Side-chain swaps in an antibody Fv against an Hpt domain protein

The target is a histidine phosphotransfer (Hpt) domain protein from Rhodobacterales. Its site is almost entirely helical, with the glutamates E13, E18, E21 and E29 lying among hydrophobic residues that include L10, I14, V22, L25 and F26. Every complex described here is a computed model, and every binding outcome is a prediction rather than a measurement.

That site is read from the sequences below.

Target sequence: MIDWPRVAELRDEIGVTEFDEVVPLFLQEVEATIADLPLRLHSAPETEAALHSLRGSALNLGFSAFAAICDDYEKTASAGDTAGIDMTLIAGLYEQSREAFLRDLPNQIAA

Starting binder: VH: QVQLVQSGAEVKKPGASVKVSCKAFGYFSPLLRIHWVRQAPGQGLEWVGWISLYNGNTNYAQKFQGRVTMTRDTSISTAYMELSRLRSDDTAVYYCARGGIKHSILRIWGQGTMVTVSS VL: DIQMTQSPSSVSASVGDRVTIACRASESISNDLNWYQQRPGKAPQLLIYAADKLESGVPSRFSGSGSGTDFTLTINSLQPEDFATYYCQQYDSDSPTFGGGTKLEIK

Backbone model:
Amino acid sequence: MIDWPRVAELRDEIGVTEFDEVVPLFLQEVEATIADLPLRLHSAPETEAALHSLRGSALNLGFSAFAAICDDYEKTASAGDTAGIDMTLIAGLYEQSREAFLRDLPNQIAA
Amino acid sequence: QVQLVQSGAEVKKPGASVKVSCKAFGYFSPLLRIHWVRQAPGQGLEWVGWISLYNGNTNYAQKFQGRVTMTRDTSISTAYMELSRLRSDDTAVYYCARGGIKHSILRIWGQGTMVTVSS
Amino acid sequence: DIQMTQSPSSVSASVGDRVTIACRASESISNDLNWYQQRPGKAPQLLIYAADKLESGVPSRFSGSGSGTDFTLTINSLQPEDFATYYCQQYDSDSPTFGGGTKLEIK
Repeated sequence: MIDWPRVAELRDEIGVTEFDEVVPLFLQEVEATIADLPLRLHSAPETEAALHSLRGSALNLGFSAFAAICDDYEKTASAGDTAGIDMTLIAGLYEQSREAFLRDLPNQIAA
Repeated sequence: QVQLVQSGAEVKKPGASVKVSCKAFGYFSPLLRIHWVRQAPGQGLEWVGWISLYNGNTNYAQKFQGRVTMTRDTSISTAYMELSRLRSDDTAVYYCARGGIKHSILRIWGQGTMVTVSS
Repeated sequence: DIQMTQSPSSVSASVGDRVTIACRASESISNDLNWYQQRPGKAPQLLIYAADKLESGVPSRFSGSGSGTDFTLTINSLQPEDFATYYCQQYDSDSPTFGGGTKLEIK
């Protein structure tokens, strides 16, 4: 669900103080994009762009399972189909990923 | 890898303007602040201002108010600093440096851009 | 603006020596102080943040101390690569300011 080697790599790359500042803001942005996504479902191009952004964000935070579903739905939107996109699944998997990330982060970065 | 790459050296006449670019590499860089710091030959470091790549907010040192404009292009993760009404004492190396959202810890620096102002 | 005063403006020392550089703020900045090293012709590099925290990859011979208005950078057992100019910088305010610098010359 979480690619912890990737998370550690990013923390080392940007700096420990910057990581602590950035993660909460970044999660807020992802959550805002998810919340806005139902309003974009009338436009396949807008839906595709939002999912592309979410996939990129997920990969950089190591949310590997969430990134996979964003990738699948990005491809669906690219083919012009937004009716098949399950918003409950997207929101639920994001929340599971966020919960696992925040719960385990202290143990993973302490190692 | 997080990295800042600046545009090349500039030679300008007094009264002109110069615009220096700073391209930020690294995924989280679009959420952070880019600071501009200059250094005249043989002199110390002088803070010019910062711009948030996230929301475009700016803060300028009082000395530069009215002559400096900082902008960004989020599509290419690039910050710009434009200094107008140049004078000979604006001759300096201009650095960009990345700080945090709130804490101005300048962890990553660009290579510097030499701006020479001569008649 | 918070003014930062560094002393001395220059110092000469030998390899293996211990050097101490001082930085004073015009008002309390808590522990919101950074130290940078700048080698000739290069961009500055962060050495110390939050007055006493060593940046990743910086040798342990560097250390910082102080709080409030008076701060020091200490270099134990100087090495040839430590020839550089050192700057303090406060970040207690939204408008950071630098000290005037201290040039360290290795004999």

Binder residues carry H: for the heavy chain or L: for the light chain, target residues have no prefix, and numbering is sequential along each chain. At the start, CDR-H1 lies against I14, V22 and F26, CDR-H2 reaches E29, and CDR-H3 engages T17, E18 and E21, while L:Y49 rests on V16 and T17. Each trial is compared with the parent sequence, the best design up to that point.

Trial 1 makes the CDR-H3 swap H:G100K, and predicted affinity falls far below that of the parent sequence. The glycine only grazes E18 and E21, and the lysine variant cannot be placed reliably on the target. A positive charge might seem to suit these glutamates, but the loop probably needs the small size or backbone freedom of glycine.

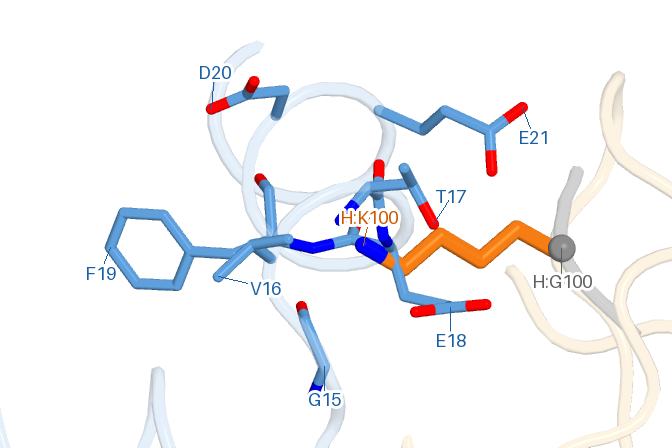
H:G100K laid onto the parent pose near T17, E18 and E21, with the old side chain gray, the new one orange and target residues blue. Only one of the repeated predictions is pictured each time, with dashes for its possible hydrogen bonds; some don't hold up in repeat predictions, and the text doesn't count them.

If H:L31R + H:R98E is made, as in trial 2, the binder is expected to bind far worse. In the parent sequence, H:L31 of CDR-H1 touches V22 and F26, while H:R98 of CDR-H3 forms a salt bridge with E18 and a hydrogen bond to the I14 backbone. The variant yields no trustworthy complex. Repulsion between the new glutamate and E18 is plausible, though the effects of the two swaps cannot be separated.

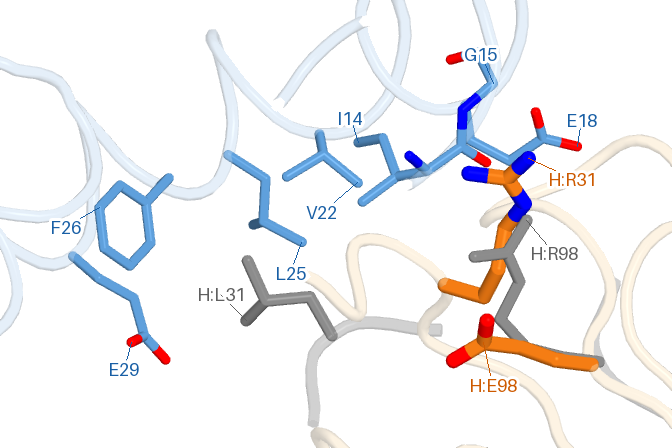
H:L31R + H:R98E laid onto the parent pose, with I14, E18, V22 and F26.

In trial 3, the modeled grip of the H:H103R variant tightens. The CDR-H3 histidine holds E21 only through a backbone hydrogen bond. Arginine keeps that bond, lies along E21, forms a salt bridge with it and donates a hydrogen bond to the T17 backbone. Its length and charge appear well matched to this acidic patch, and the swap is carried forward.

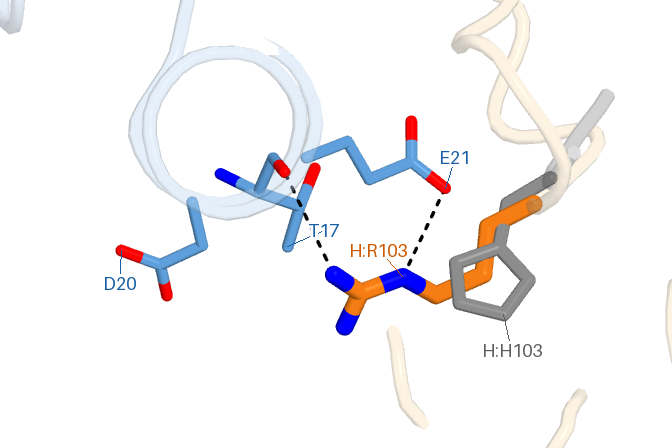
H:H103R with T17, D20 and E21.

Predicted affinity after H:I105L, in trial 4, is greatly reduced. This CDR-H3 isoleucine sits against T17, and with leucine the binding mode becomes uncertain. The two differ only in branching, which suggests a strict requirement for shape, although the T17 contact alone does not explain so large a loss.

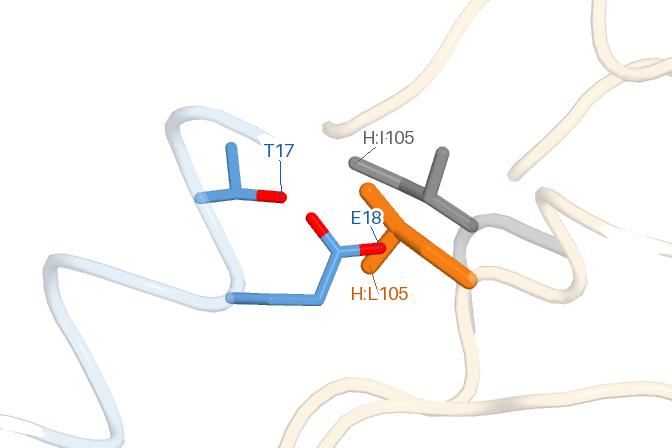
H:I105L beside T17 and E18.

Trial 5 makes H:L31G, and computed affinity is roughly retained. Leucine touches only V22 in the current parent sequence, and glycine makes no lasting contact. H:S29 takes up contact with V22, perhaps compensating, while H:Q1 and H:V2 let go of E13. The leucine seems to contribute little, but without a gain the swap is not kept.

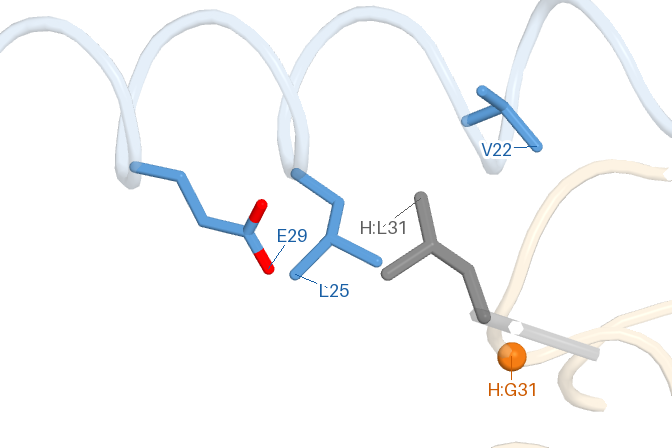
H:L31G with V22, L25 and E29.

With H:F28L, in trial 6, the binder is predicted to bind about equally well. The CDR-H1 phenylalanine nestles against I14, V22 and F26, and leucine meets L10, I14 and F26. H:L32 and H:R98 settle against I14, while hydrogen bonds from H:Q1 to E13 and from H:Y27 to R6 disappear. Leucine apparently covers this hydrophobic patch adequately in this setting, and the parent sequence stands.

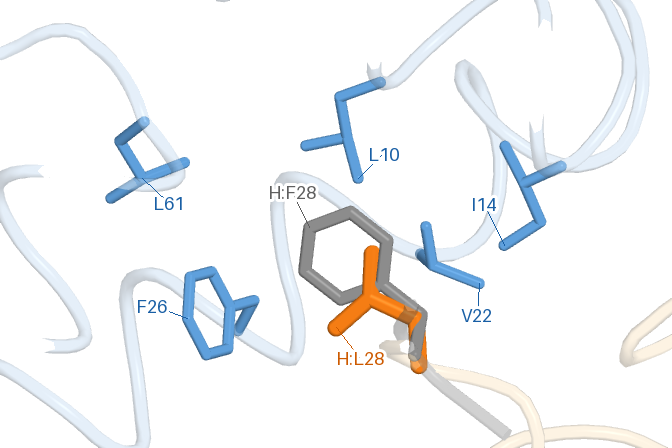
H:F28L among L10, I14, V22 and F26.

The computed grip of the H:L31I variant loosens in trial 7. Isoleucine touches V22 just as leucine does, but H:Y27 loses R6 and H:V2 loses I14. Since glycine is tolerated here, the cost may come from branching close to the backbone, which could disturb the loop.

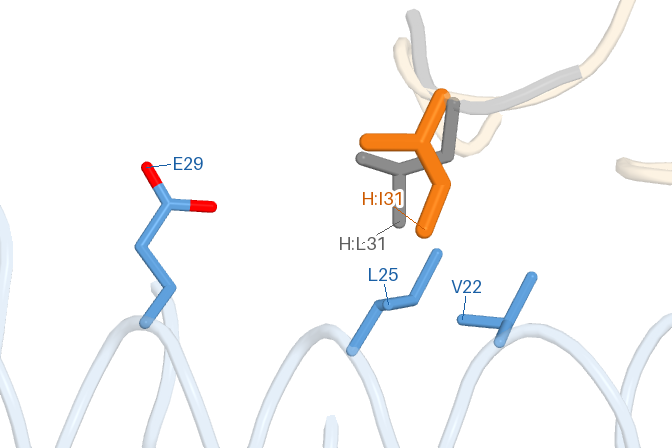
H:L31I near V22, L25 and E29.

After H:R98G + H:R107F, in trial 8, predicted affinity is sharply reduced. Both CDR-H3 arginines form salt bridges with E18, and H:R107 also leans on G15 and hydrogen-bonds to T17. No dependable pose emerges for the variant. Leaving E18 without either charged partner is a likely cause, though neither swap can be blamed alone.

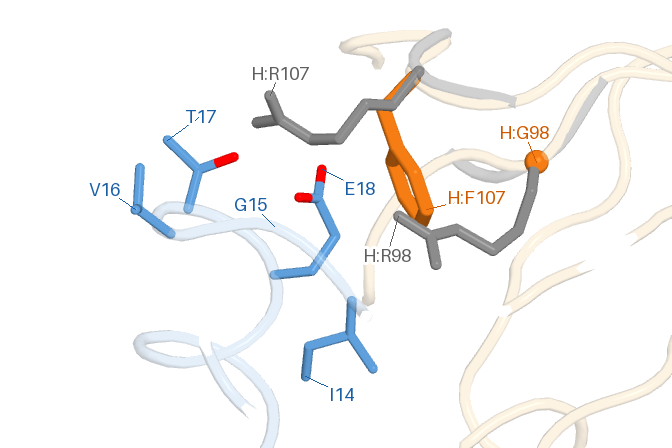
H:R98G + H:R107F laid onto the parent pose, with target residues I14 through E18.

Trial 9 makes H:L31Y, and modeled affinity improves over the parent sequence. Where leucine reaches only V22, tyrosine spans V22, L25, F26 and E29 and hydrogen-bonds to E29. Nearby, H:Y27 trades its hydrogen bond to R6 for one to N60, and H:F28 gains L10. A ring tipped with a hydroxyl seems to suit a hydrophobic surface that ends in a carboxylate, offering what glycine, leucine and isoleucine cannot. The swap joins the parent sequence.

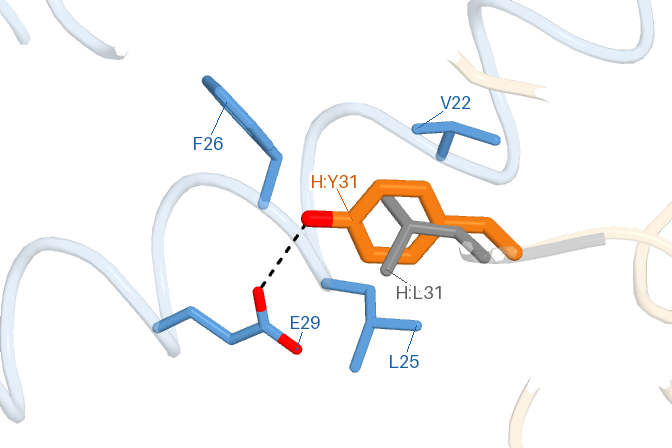
H:L31Y with V22, L25, F26 and E29.

If H:Y27F + H:R98E is made, as in trial 10, binding is expected to be far worse. H:Y27 of CDR-H1 rests on F26 and N60 and hydrogen-bonds to N60, while H:R98 pairs with E18. The variant, which has no reliable placement, lacks the tyrosine hydroxyl and reverses the arginine's charge. Suspicion falls on H:R98E, shared with trial 2, but neither trial isolates it.

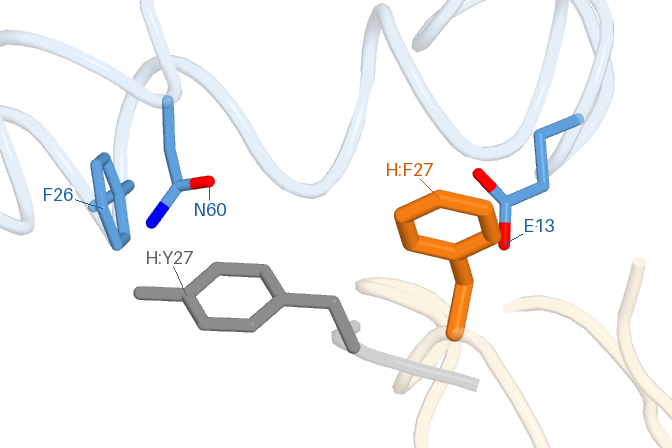
The H:Y27F swap laid onto the parent pose, with E13, F26 and N60.

In trial 11, the predicted grip of the H:F28I variant loosens. Phenylalanine contacts L10, I14, V22 and F26, whereas isoleucine keeps no consistent hold on the target. H:Y27 shifts from F26 toward L10 and I14 and loses its hydrogen bond to N60. Leucine stays on the patch in trial 6, so shape probably matters here as well as hydrophobicity.

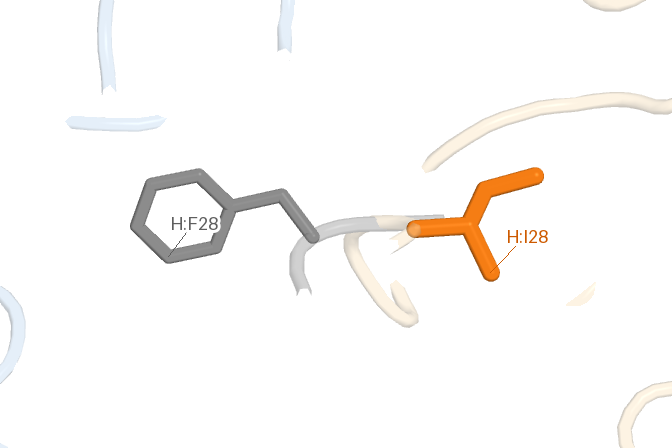
H:F28I with the parent binder laid onto the new pose, where no target residue is near enough to draw.

Computed affinity after H:R98L + H:R103N, in trial 12, is greatly reduced. In the parent sequence these arginines pair with E18 and E21, respectively, and bond to the backbone at I14 and T17. The variant cannot be positioned with confidence. Neutral replacements can form neither salt bridge, which may account for the loss, though each swap's share is unknown.

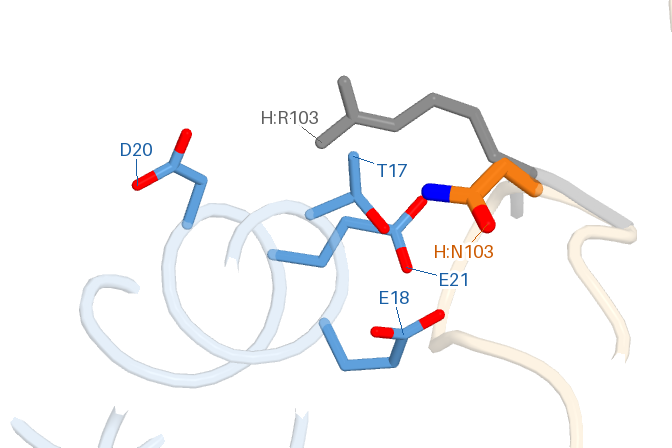
The H:R103N swap laid onto the parent pose, with T17, E18, D20 and E21.

Trial 13 makes H:Y27L, and predicted affinity stays about level. Leucine gives up the tyrosine's contact with F26 and its hydrogen bond to N60, but still touches N60 and picks up L10, while H:L32 gains V22. That hydrogen bond therefore looks dispensable. The parent sequence keeps its tyrosine.

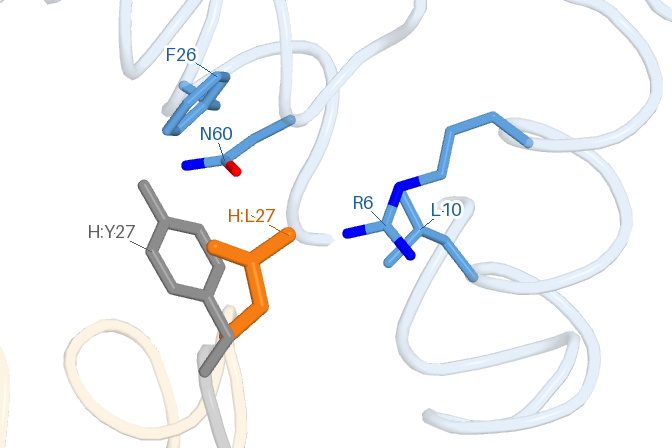
H:Y27L with R6, L10, F26 and N60.

With H:L32F + H:Y54K, in trial 14, the binder is predicted to bind better. In CDR-H1, H:L32 touches I14 and E18, and its replacement lies against E18 and V22. In CDR-H2, lysine exchanges the tyrosine's contacts with L25 and E29, including a hydrogen bond to E29, for a salt bridge with that glutamate. H:Q1 also regains its backbone bond to E13. The larger ring, the new charge pair or both could be responsible, and the swaps are carried forward together.

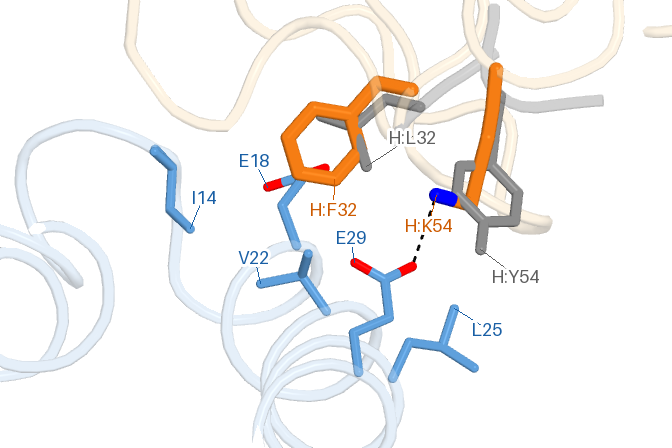
H:L32F + H:Y54K with I14, E18, V22, L25 and E29.

The modeled grip of the H:Y27T variant, in trial 15, neither tightens nor loosens appreciably. Tyrosine lies on F26 and N60, whereas threonine touches L10 and bonds to E13 through both backbone and side chain, as H:Q1 releases E13. This position seems able to exchange one set of partners for another at little cost. The swap is not adopted.

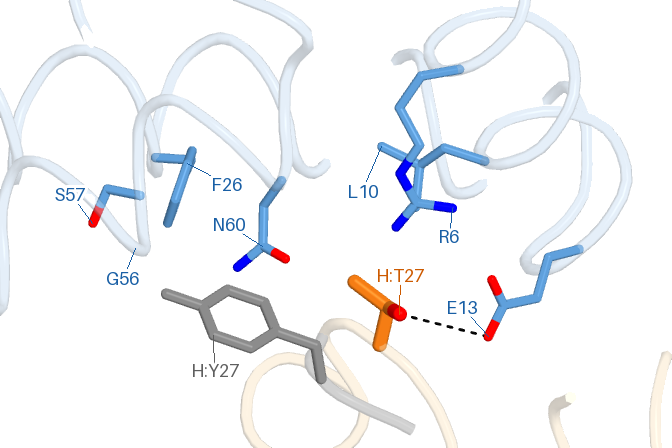
H:Y27T near L10, E13, F26 and N60.

Trial 16 repeats H:F28L in the current parent sequence, and predicted affinity is reduced. Phenylalanine now reaches N60 as well as L10, V22 and F26, and leucine keeps all but N60. The same swap is roughly neutral in trial 6, so the intervening changes may have made the ring's extra reach more valuable.

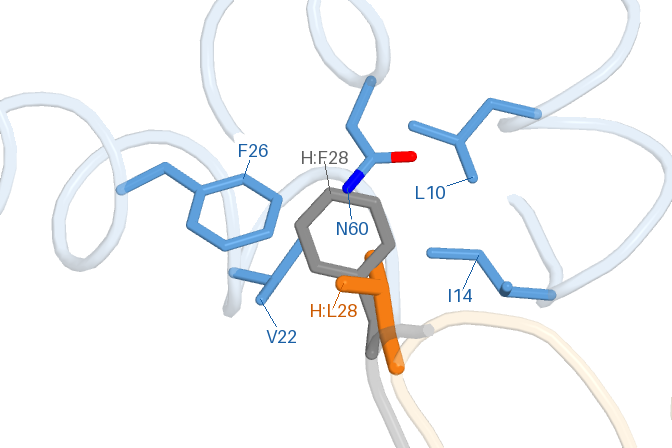
H:F28L with L10, V22, F26 and N60.

Trial 17 makes H:R107Y, and computed affinity drops far below that of the parent sequence. Tyrosine still rests on G15 and E18, but offers E18 a hydrogen bond in place of a salt bridge and no longer bonds to T17. H:R98 loses its own salt bridge with E18 as well. The two arginines appear to work as a unit that a neutral donor cannot sustain.

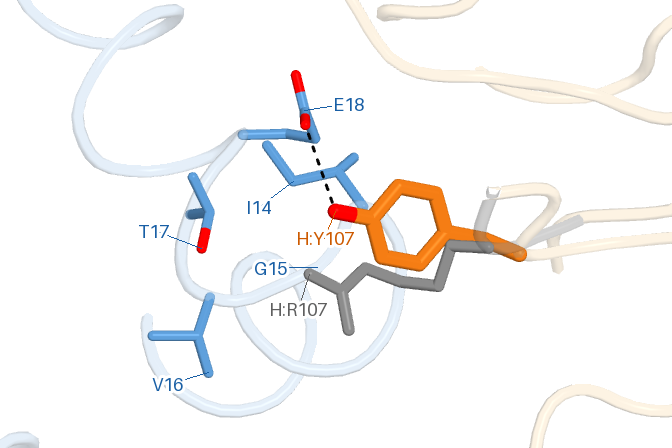
H:R107Y with G15, T17 and E18.

The best design overall is that of trial 14, which carries H:L31Y + H:L32F + H:Y54K + H:H103R. It is predicted to bind far better than the start, and its interface is modeled with confidence.

Final binder: VH: QVQLVQSGAEVKKPGASVKVSCKAFGYFSPYFRIHWVRQAPGQGLEWVGWISLKNGNTNYAQKFQGRVTMTRDTSISTAYMELSRLRSDDTAVYYCARGGIKRSILRIWGQGTMVTVSS VL: DIQMTQSPSSVSASVGDRVTIACRASESISNDLNWYQQRPGKAPQLLIYAADKLESGVPSRFSGSGSGTDFTLTINSLQPEDFATYYCQQYDSDSPTFGGGTKLEIK

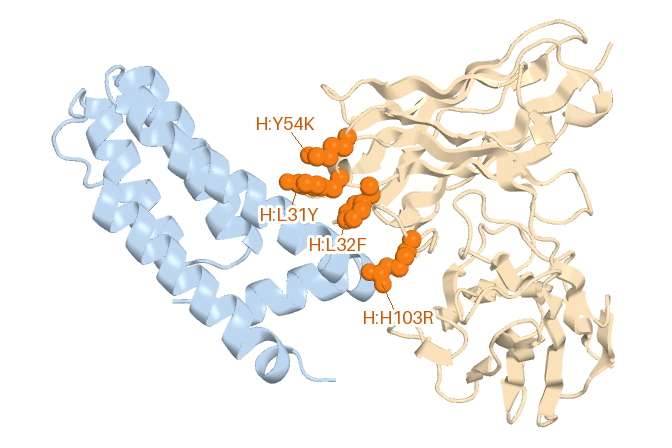
The whole final complex, with the target pale blue, the binder pale orange and the side chains that differ from the start as orange spheres.

Against this target, the predictions favor positive charges facing the glutamates and aromatic rings on the hydrophobic surface between them. In CDR-H3, that means arginines at H:98 and H:107 for E18 and at H:103 for E21, with glycine kept at H:100 and isoleucine at H:105. In CDR-H1, they favor phenylalanine at H:28 against L10, V22 and F26, and tyrosine at H:31 reaching to E29. Phenylalanine at H:32 and lysine at H:54 are supported as a pair, while H:27 accepts tyrosine, leucine or threonine. The models argue against neutralizing or reversing the charges that face E18, and against lysine at H:100, leucine at H:105 and isoleucine at H:28 or H:31.